Client: The target is a sugar phosphate isomerase/epimerase from Halobacteria.

Target sequence: MHTAIQLYTIRALERPLPELLEAVADTSLDGVEFAGLEGSDPAEVAATLERTGLEAVAAHAQREELEEDAEALTQTYATLGCDRIVLSWLDPEAFATHEAVEATADLLAGLGERVADAGGSFAYHNHDQEFTTLESGRDAFDVLFEHLEGEPVDIQLDAGWAVAAGRDPTALLERYGDRIDLLHLKDVDGDEPCGLGDGDLPLEACVDAARAADVEWLIYEYDNPADPAGALERDSAVMASLLE

Starting nanobody, numbered sequentially: QVQLVESGGGPVEAGGSLRLSCAASGRTLRFYFLAWFRQAPGKEREFLSVLNWGGGSTSIADSVKGRFTMSRDPAKITVYLQMNGLKPEDTAVYYCAAIELFGGSRIYRADAYDDWGQGTQVTVSS

Here is the predicted structure of the unmutated complex.
């Protein structure tokens, strides 16, 4: 397994993307996940990745970007050596009923096909709304991925948001491990993001379950650190220690 | 922090219409939700609508669906609440609020929002 950071974590540094990449390169992390390019020139970003040796693991995108031109988005990230596109958000209404979940499955399957046709791969990233209990008593997450069986849609599991929703991320890794290449390690205290080890996430158990499921990337995310540079330094070291 | 300034409130007759504005500044809003809440006298803040600034999607509370609409103007960095068919029970202070994207269920909860405007009074006469 390799380690990366979701660059959303350090957005409050308010630096150009190449400078954020240099900051990550000073840590033990192997790669980055993008939260958009922030108006940066893709050629400059690619040159910075080459210089630092960081891998471009994946890119988060919003629904509207993908609906507008999933092919162009996929092609742009391909110039960075990044072929994994991740839809990072759907509104809670997408998971409110069985009918909504079926429509959501159709949406995701269609986006996944467009990304695959452009040479990429596609995953969906959960928050807590995906774990809505439907009228049948089933989680919307389980119904969604049942409908997506055989479709070109992988799972990027966010273990922290699963915990915030009252779900066991290790059980999810056991059940869905064949569809999970990318795991977000996010710690939470209740539903509040925090530094790794400061919350309720069973860190070592998640890493053990990820290893057993052949997860390729552990991706650190902390949504709102008061000290982004300090969080990067501290939690990159925690990430390295978890792999030992 | 996001700075938020509401305007457009005031007295209106029952059945009438108002458009509230909320001008935002201080930060790039790419990862923000902007929401409208209202607070009637003696009541807690009630969620009305929320807009994903980066993507443009909106949600509207069932209590006002069909009467209220939320929209944005990216050039003015402003969101609007168009209120039609106003009733005396719509009398309240209307607030604009902002939260960064990081928890789906949080976008409906007033206690999750970090940045608030000062509010604008809407008074609907019978």
């Amino acid at each position: 397994m390799h380690t990366a950071i979701q660059l959303y974590t350090i957005r409050a540094l308010e630096r150009p993307l190449p400078e954020l990449l240099e900051a990550v390169a000073d840590t033990s992390l192997d790669g980055v996940e993008f939260a958009g390019l922030e108006g940066s020139d893709p050629a400059e970003v690619a040159a910075t990745l080459e210089r630092t040796g960081l891998e471009a693991v994946a890119a988060h995108a919003q629904r509207e970007e993908l609906e507008e031109d999933a092919e162009a988005l996929t092609q742009t990230y391909a110039t960075l050596g990044c072929d994994r596109i991740v839809l990072s958000w759907l509104d809670p209404e997408a998971f409110a009923t069985h009918e909504a979940v079926e429509a959501t499955a159709d949406l995701l399957a269609g986006l996944g096909e467009r990304v695959a046709d452009a040479g990429g791969s596609f995953a969906y990233h959960n928050h807590d709304q995906e774990f809505t209990t439907l009228e049948s008593g089933r989680d919307a997450f389980d119904v969604l991925f049942e409908h997506l069986e055989g479709e070109p849609v992988d799972i990027q599991l966010d273990a922290g948001w699963a915990v915030a929703a009252g779900r066991d991320p290790t059980a999810l890794l056991e059940r869905y491990g064949d569809r999970i290449d990318l795991l977000h390690l996010k710690d939470v205290d209740g539903d509040e993001p925090c530094g790794l080890g400061d919350g309720d996430l069973p860190l070592e158990a998640c890493v053990d379950a990820a290893r057993a499921a052949d997860v390729e990337w552990l991706i650190y995310e902390y949504d709102n650190p008061a000290d982004p540079a300090g969080a990067l330094e501290r939690d990159s070291a925690v990430m390295a220690s978890l792999l030992e | 922090q996001v700075q938020l300034v509401e305007s457009g409130g005031g007295p209106v007759e029952a059945g009438g219409s108002l458009r509230l504005s909320c001008a935002a500044s201080g930060r790039t809003l790419r990862f923000y939700f902007l929401a409208w809440f209202r607070q009637a006298p003696g009541k807690e803040r009630e969620f009305l609508s929320v807009l994903n600034w980066g993507g443009g999607s909106t949600s509207i509370a069932d209590s006002v669906k069909g009467r209220f609409t939320m929209s944005r103007d990216p050039a003015k960095i402003t969101v609007y609440l168009q209120m039609n068919g106003l009733k005396p029970e719509d009398t309240a202070v209307y607030y604009c609020a902002a939260i960064e994207l990081f928890g789906g269920s949080r976008i409906y909860r007033a206690d999750a929002y970090d940045d608030w405007g000062q509010g604008t009074q809407v008074t609907v006469s019978s």

Consultant: Every structure and effect discussed here is a model's prediction, plausible but not verified by experiment.

Client: The first design is Phe102→Asn/Gly104→Tyr, in CDR3. Phe102 rests against the target's Pro193 and Asp223, while Gly104 grazes its Trp89, His127, Asp128 and Gln129. What happens?

Consultant: Predicted binding is reduced. Tyr104 meets the target's Pro92, Asp128 and Gln129, but Asn102 only brushes Trp161, and the binder's Ser105 loses its hydrogen bonds to Asp128. The new packing probably cannot repay those losses.

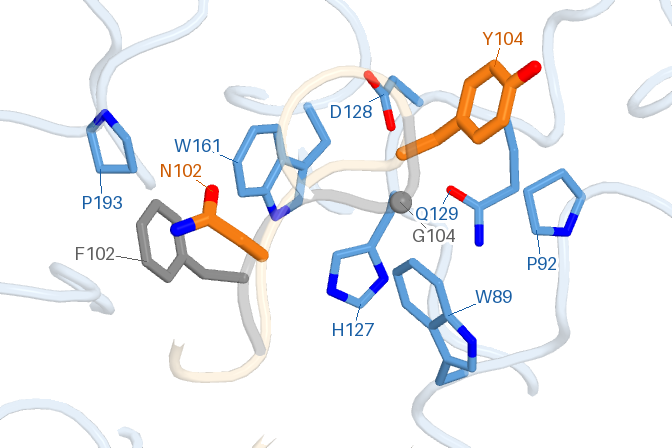
Phe102→Asn/Gly104→Tyr near the target's Trp89, Asp128, Trp161 and Pro193, with old side chains gray, new ones orange and target residues blue. Here and below, any dashes link polar atoms that lie close in one sampled model; the discussion ignores those that don't recur across predictions.

Client: And Phe31→Tyr/Tyr108→Phe? In CDR1, Phe31 lies against the target's Tyr8 and Ala35. In CDR3, Tyr108 contacts its Pro92 and hydrogen-bonds to Glu93.

Consultant: Predicted binding is essentially unchanged, so the reference stays. Both rings keep some packing. Tyr31 gains a hydrogen bond to the target's Ala35 backbone, while the binder's Arg30 loses one there and Phe108 cannot make the bond to Glu93. Gains and losses may roughly cancel.

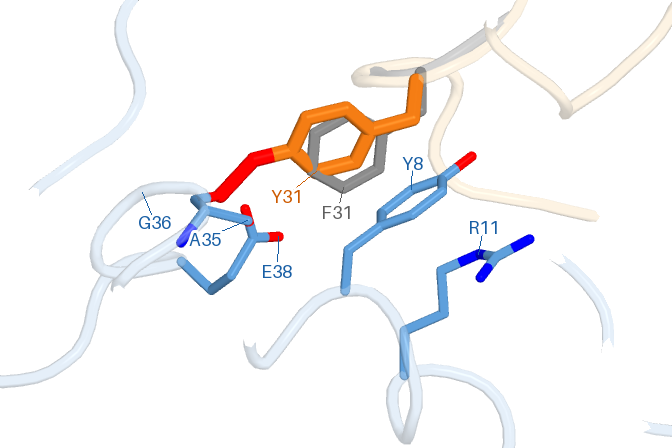
Phe31→Tyr beside the target's Tyr8, Ala35 and Glu38.

Client: What about Arg30→Asn/Ser57→Lys? Arg30 forms salt bridges with the target's Glu38 and Glu65 and bonds to its Ala35 backbone. Ser57, in CDR2, hydrogen-bonds to its Asp91.

Consultant: Predicted affinity decreases sharply, and no reliable binding mode emerges. Removing a positive charge from between two glutamates could be costly, as could lengthening residue 57, but the effects cannot be separated.

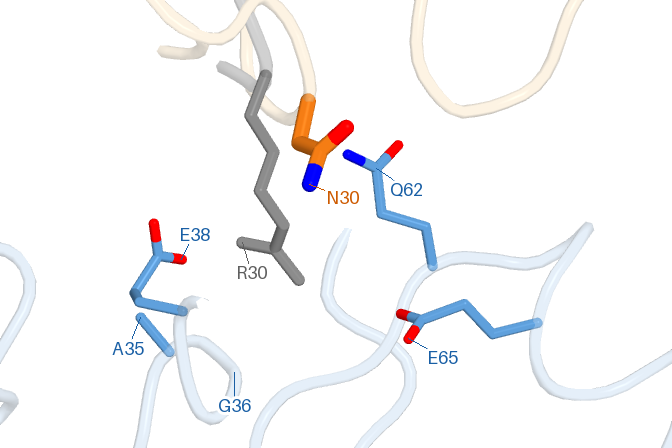
Arg30→Asn near the target's Ala35, Glu38 and Glu65.

Client: How does Gly103→Arg/Tyr108→Arg fare? Gly103, in CDR3, skims the target's Trp89, His127 and Trp161, and Tyr108 still meets its Pro92 and Glu93.

Consultant: The pair is expected to enhance affinity and becomes the reference. Arg103 forms a salt bridge with the target's Glu192, and Arg108 with its Glu93. Positive charges plausibly suit these acidic patches, outweighing contacts lost by the binder's Ser57 and Leu101, though neither mutation can take sole credit.

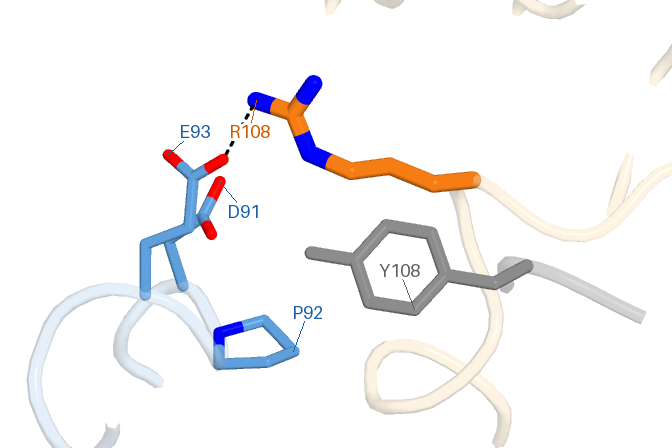
Tyr108→Arg beside the target's Asp91, Pro92 and Glu93.

Client: Take Ser105→Lys/Ile107→Asn, also in CDR3. Ser105 hydrogen-bonds to the target's Asp128 and touches Gln129, and Ile107 sits against its Trp89.

Consultant: This is predicted to impair binding severely, leaving the nanobody's placement uncertain. Lysine may be too long for serine's niche despite the nearby acid, and polar asparagine is probably a poor partner for the tryptophan ring.

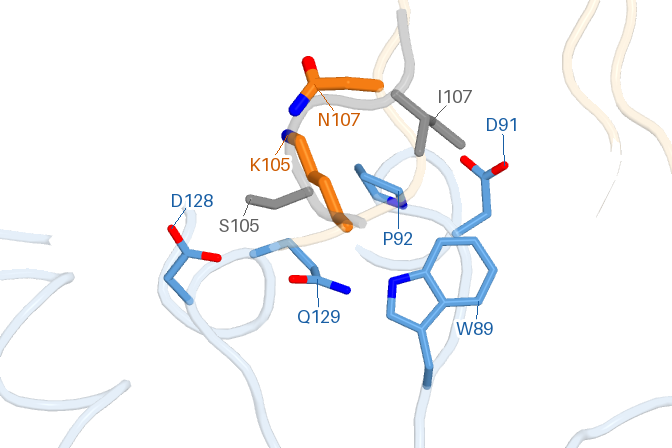
Ser105→Lys/Ile107→Asn laid onto the reference pose, near the target's Trp89, Asp128 and Gln129.

Client: What of Arg27→Val/Ser57→Lys? Arg27, in CDR1, makes a salt bridge with the target's Glu14, and Ser57 now lightly touches its Glu64.

Consultant: Predicted binding is greatly reduced, with no dependable structure. Valine cannot keep the salt bridge. Lys57 also appears in both this setback and an earlier one, which makes it suspect without proving it responsible.

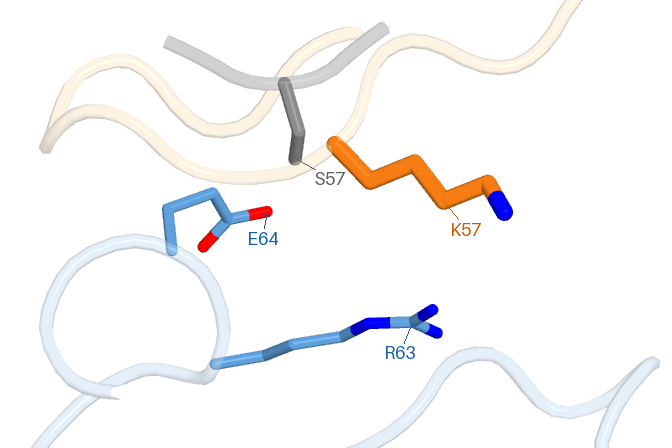
Ser57→Lys laid onto the reference pose, beside the target's Arg63 and Glu64.

Client: And Gly104→Val/Arg106→His? Gly104 makes slight contact with the target's Trp89 and Pro92, while Arg106, in the same loop, now pairs with its Asp191.

Consultant: Predicted affinity decreases steeply, and the model finds no convincing complex. Histidine is shorter and mostly neutral, so it likely forfeits the salt bridge. Valine may also crowd or strain the loop.

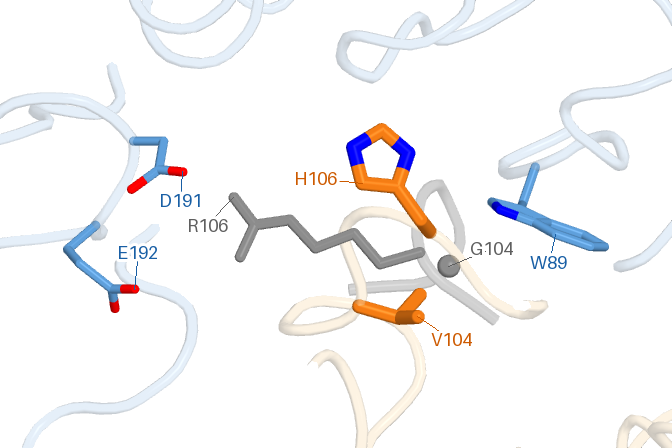
Gly104→Val/Arg106→His laid onto the reference pose, near the target's Trp89, Asp191 and Glu192.

Client: Consider Thr28→Leu/Ala110→Pro. Neither Thr28 in CDR1 nor Ala110 in CDR3 touches the target consistently.

Consultant: Predicted binding is greatly improved, and this becomes the reference. Leu28 nestles against the target's Arg11, Ala12 and Glu14, probably covering their nonpolar portions, although the binder's Arg30 and Phe31 lose contact with Ala35. Pro110 makes no lasting contact but might stiffen CDR3, so it may share the credit.

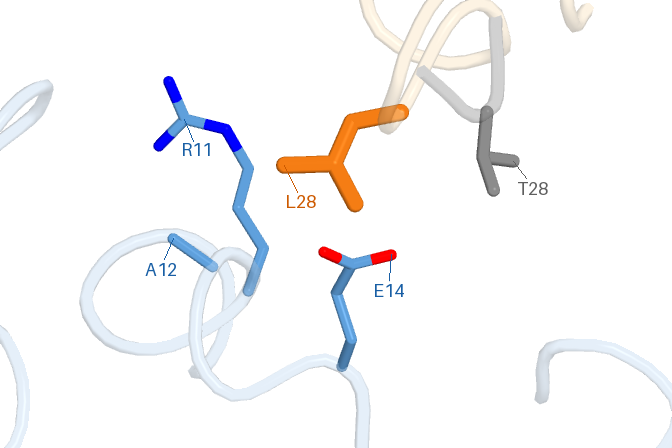
Thr28→Leu beside the target's Arg11, Ala12 and Glu14.

Client: What does Phe31→Leu/Asn52→Asp do? Phe31 now rests on the target's Tyr8 and Arg11, and Asn52, in CDR2, hydrogen-bonds to its Gln62.

Consultant: It is expected to reduce affinity. Leu31 keeps both partners, but Asp52 hardly reaches Gln62, and the binder's Ser57 loses a hydrogen bond to the target's Glu64. An added negative charge may be unwelcome on so acidic a surface.

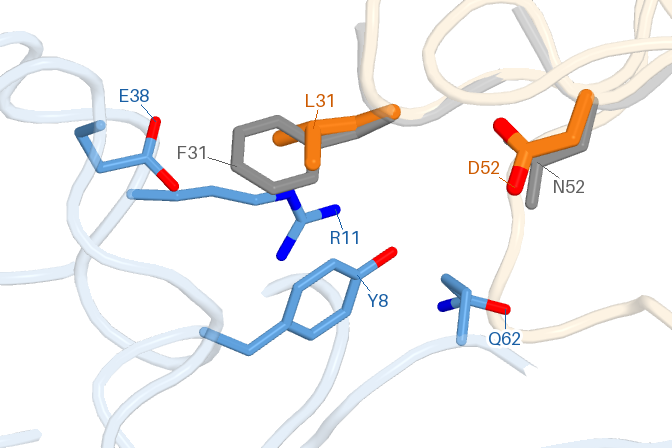
Phe31→Leu/Asn52→Asp near the target's Tyr8, Arg11 and Gln62.

Client: How about Phe31→Tyr/Ser105→Leu? Phe31 has those same partners, and Ser105 still bonds to the target's Asp128 and touches Gln129.

Consultant: Predicted binding is much reduced. Tyr31 keeps its packing and adds a hydrogen bond to the target's Glu38. Leu105 contacts its Pro92, Asp128 and Gln129, but lacks a hydroxyl for Asp128. Since Tyr31 appeared earlier in a neutral design, losing the small polar serine is the likelier cause.

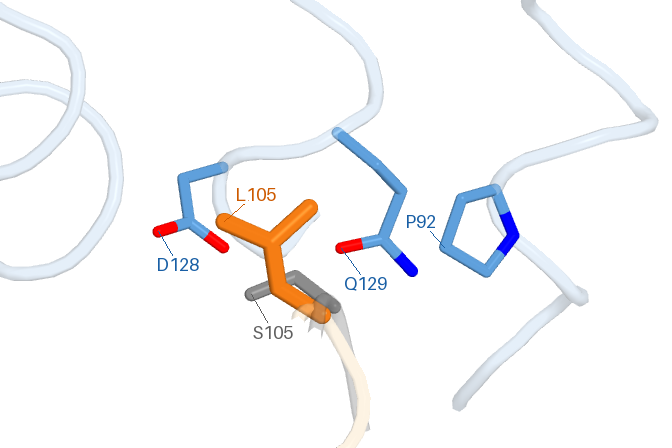
Ser105→Leu beside the target's Pro92, Asp128 and Gln129.

Client: Then Leu28→Ile/Arg108→Lys? Leu28 covers the target's Arg11, Ala12 and Glu14, and Arg108 now forms salt bridges with both its Asp91 and Glu93.

Consultant: Predicted affinity decreases markedly. Ile28 retains only Arg11, and Lys108 holds no steady contact. Isoleucine branches closer to the backbone, and lysine lacks arginine's broad, flat tip, so shape seems to matter even when hydrophobicity and charge are preserved.

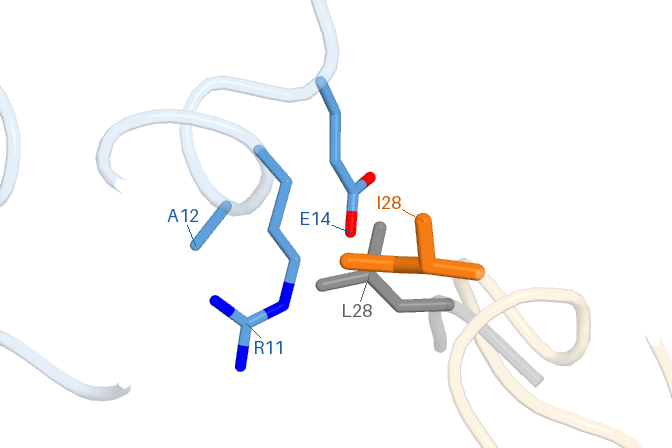
Leu28→Ile beside the target's Arg11, Ala12 and Glu14.

Client: And Leu101→Tyr/Ile107→Tyr, in CDR3? Leu101 only brushes the target's Tyr8 and Gln62, while Ile107 lies on its Trp89 and Pro92.

Consultant: Predicted binding is about the same, and the reference stands. Both tyrosines meet the target's Trp89, with Tyr101 hydrogen-bonding to its Ser88 and Tyr107 to its Asp91. However, the binder's Ser59 and Arg108 lose their links to Asp91, so the design appears mainly to trade contacts.

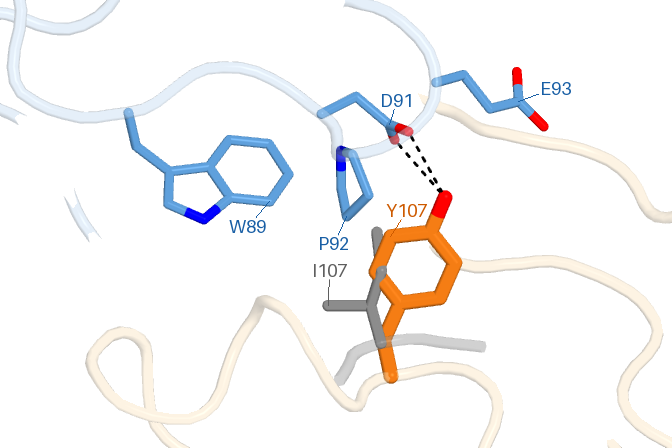
Ile107→Tyr near the target's Trp89, Asp91 and Pro92.

Client: What about Ser57→Thr/Ser59→Ala, in CDR2? Ser57 hydrogen-bonds to the target's Glu64, and Ser59 to its Asp91.

Consultant: These are predicted to impair binding heavily, and no trustworthy pose results. Alanine removes the hydroxyl serving Asp91, while threonine's extra methyl may fit poorly beside Glu64. Either could contribute.

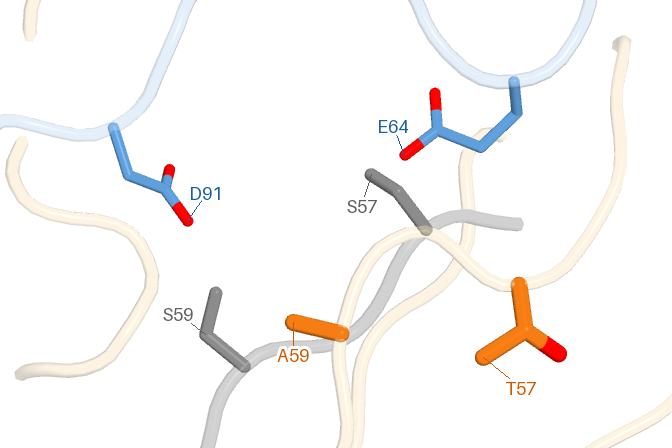
Ser57→Thr/Ser59→Ala near the target's Glu64 and Asp91.

Client: And Phe31→Ile/Ser59→Thr? Phe31 is against the target's Tyr8 and Arg11, with Ser59 bonded to its Asp91.

Consultant: Predicted binding is drastically reduced, again without a well-defined complex. Both new residues branch next to the backbone, which might disturb the fit, but there are no reliable contacts to explain the result.

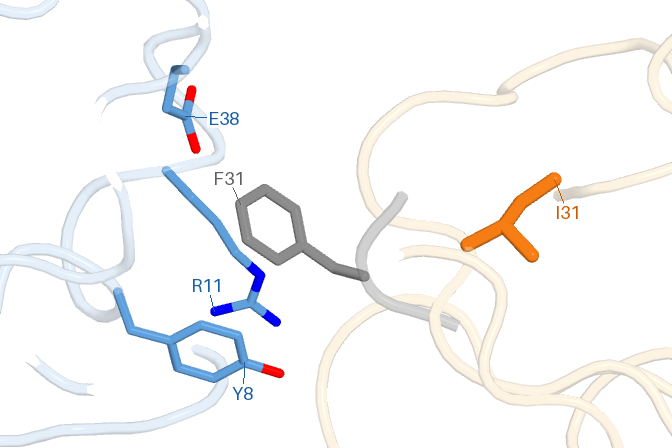
Phe31→Ile laid onto the reference pose, near the target's Tyr8, Arg11 and Glu38.

Client: What happens with Ser57→Gly/Arg108→Tyr? Ser57 touches and bonds to the target's Glu64, and Arg108 bridges its Asp91 and Glu93.

Consultant: Predicted affinity increases, making this the reference. Gly57 bonds to Glu64 through its backbone. Tyr108, the starting residue restored, lies across the target's Asp91, Pro92 and Glu93 and hydrogen-bonds to Asp91, which the binder's Ser59 releases. Broad packing may compensate for the salt bridges, and glycine may ease the fit. The earlier gain with Arg108 could therefore owe much to Arg103.

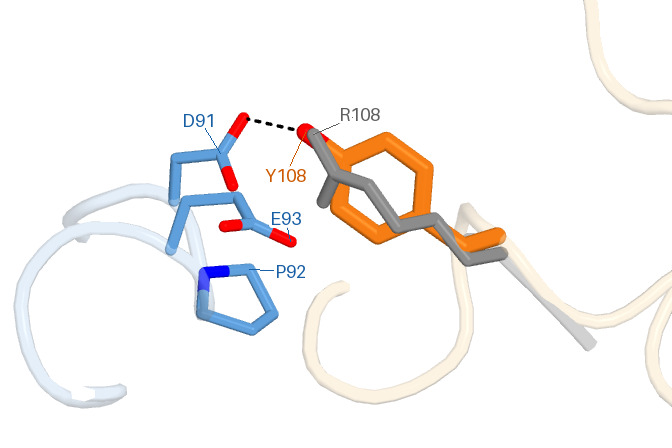
Arg108→Tyr beside the target's Asp91, Pro92 and Glu93.

Client: Which design is best overall?

Consultant: That last one, which carries Thr28→Leu/Ser57→Gly/Gly103→Arg/Ala110→Pro. Its predicted binding is greatly improved over the start, and its interface is modelled with confidence.

Final sequence: QVQLVESGGGPVEAGGSLRLSCAASGRLLRFYFLAWFRQAPGKEREFLSVLNWGGGGTSIADSVKGRFTMSRDPAKITVYLQMNGLKPEDTAVYYCAAIELFRGSRIYRPDAYDDWGQGTQVTVSS

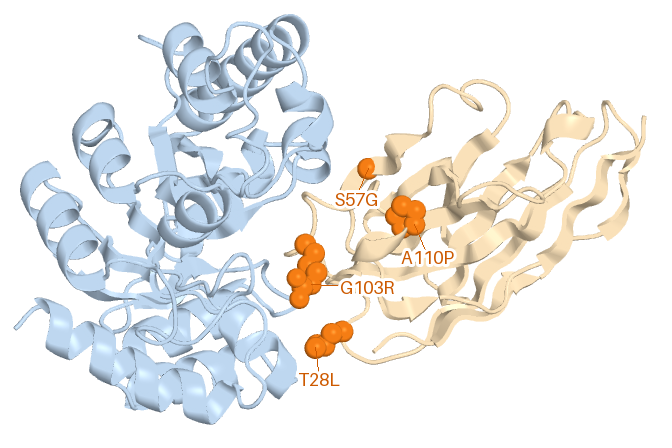
The final complex, with the target pale blue, the binder pale orange and side chains that differ from the start shown as orange spheres.

Client: So what does this target want from a binder?

Consultant: The predictions favor arginines facing its acidic loops: binder positions 27, 30, 103 and 106 pair with the target's Glu14, Glu38, Glu192 and Asp191, respectively. The binder's Glu100 complements the target's Arg11.

They also favor well-shaped hydrophobic packing. That means leucine at 28 against the target's Arg11, Ala12 and Glu14, an aromatic ring at 31 on its Tyr8, and phenylalanine at 102 among its Tyr8, Trp161 and Pro193. The binder's Phe33 and Ile107 cover the target's Trp89, and position 108 suits a flat-ended side chain such as tyrosine or arginine.

Elsewhere, small residues fare best: glycine or serine at 57, serine at 59, glycine at 104, and Ser105 and Asn52 for hydrogen bonds to the target's Asp128 and Gln62. Proline at 110 is worth keeping alongside Leu28.

The predictions argue against bulk at 57, 104 or 105, branching near the backbone at 28, 31 or 59, an acid at 52, and assuming lysine can replace arginine. Because the mutations all come in pairs, each preference for a single position remains an inference.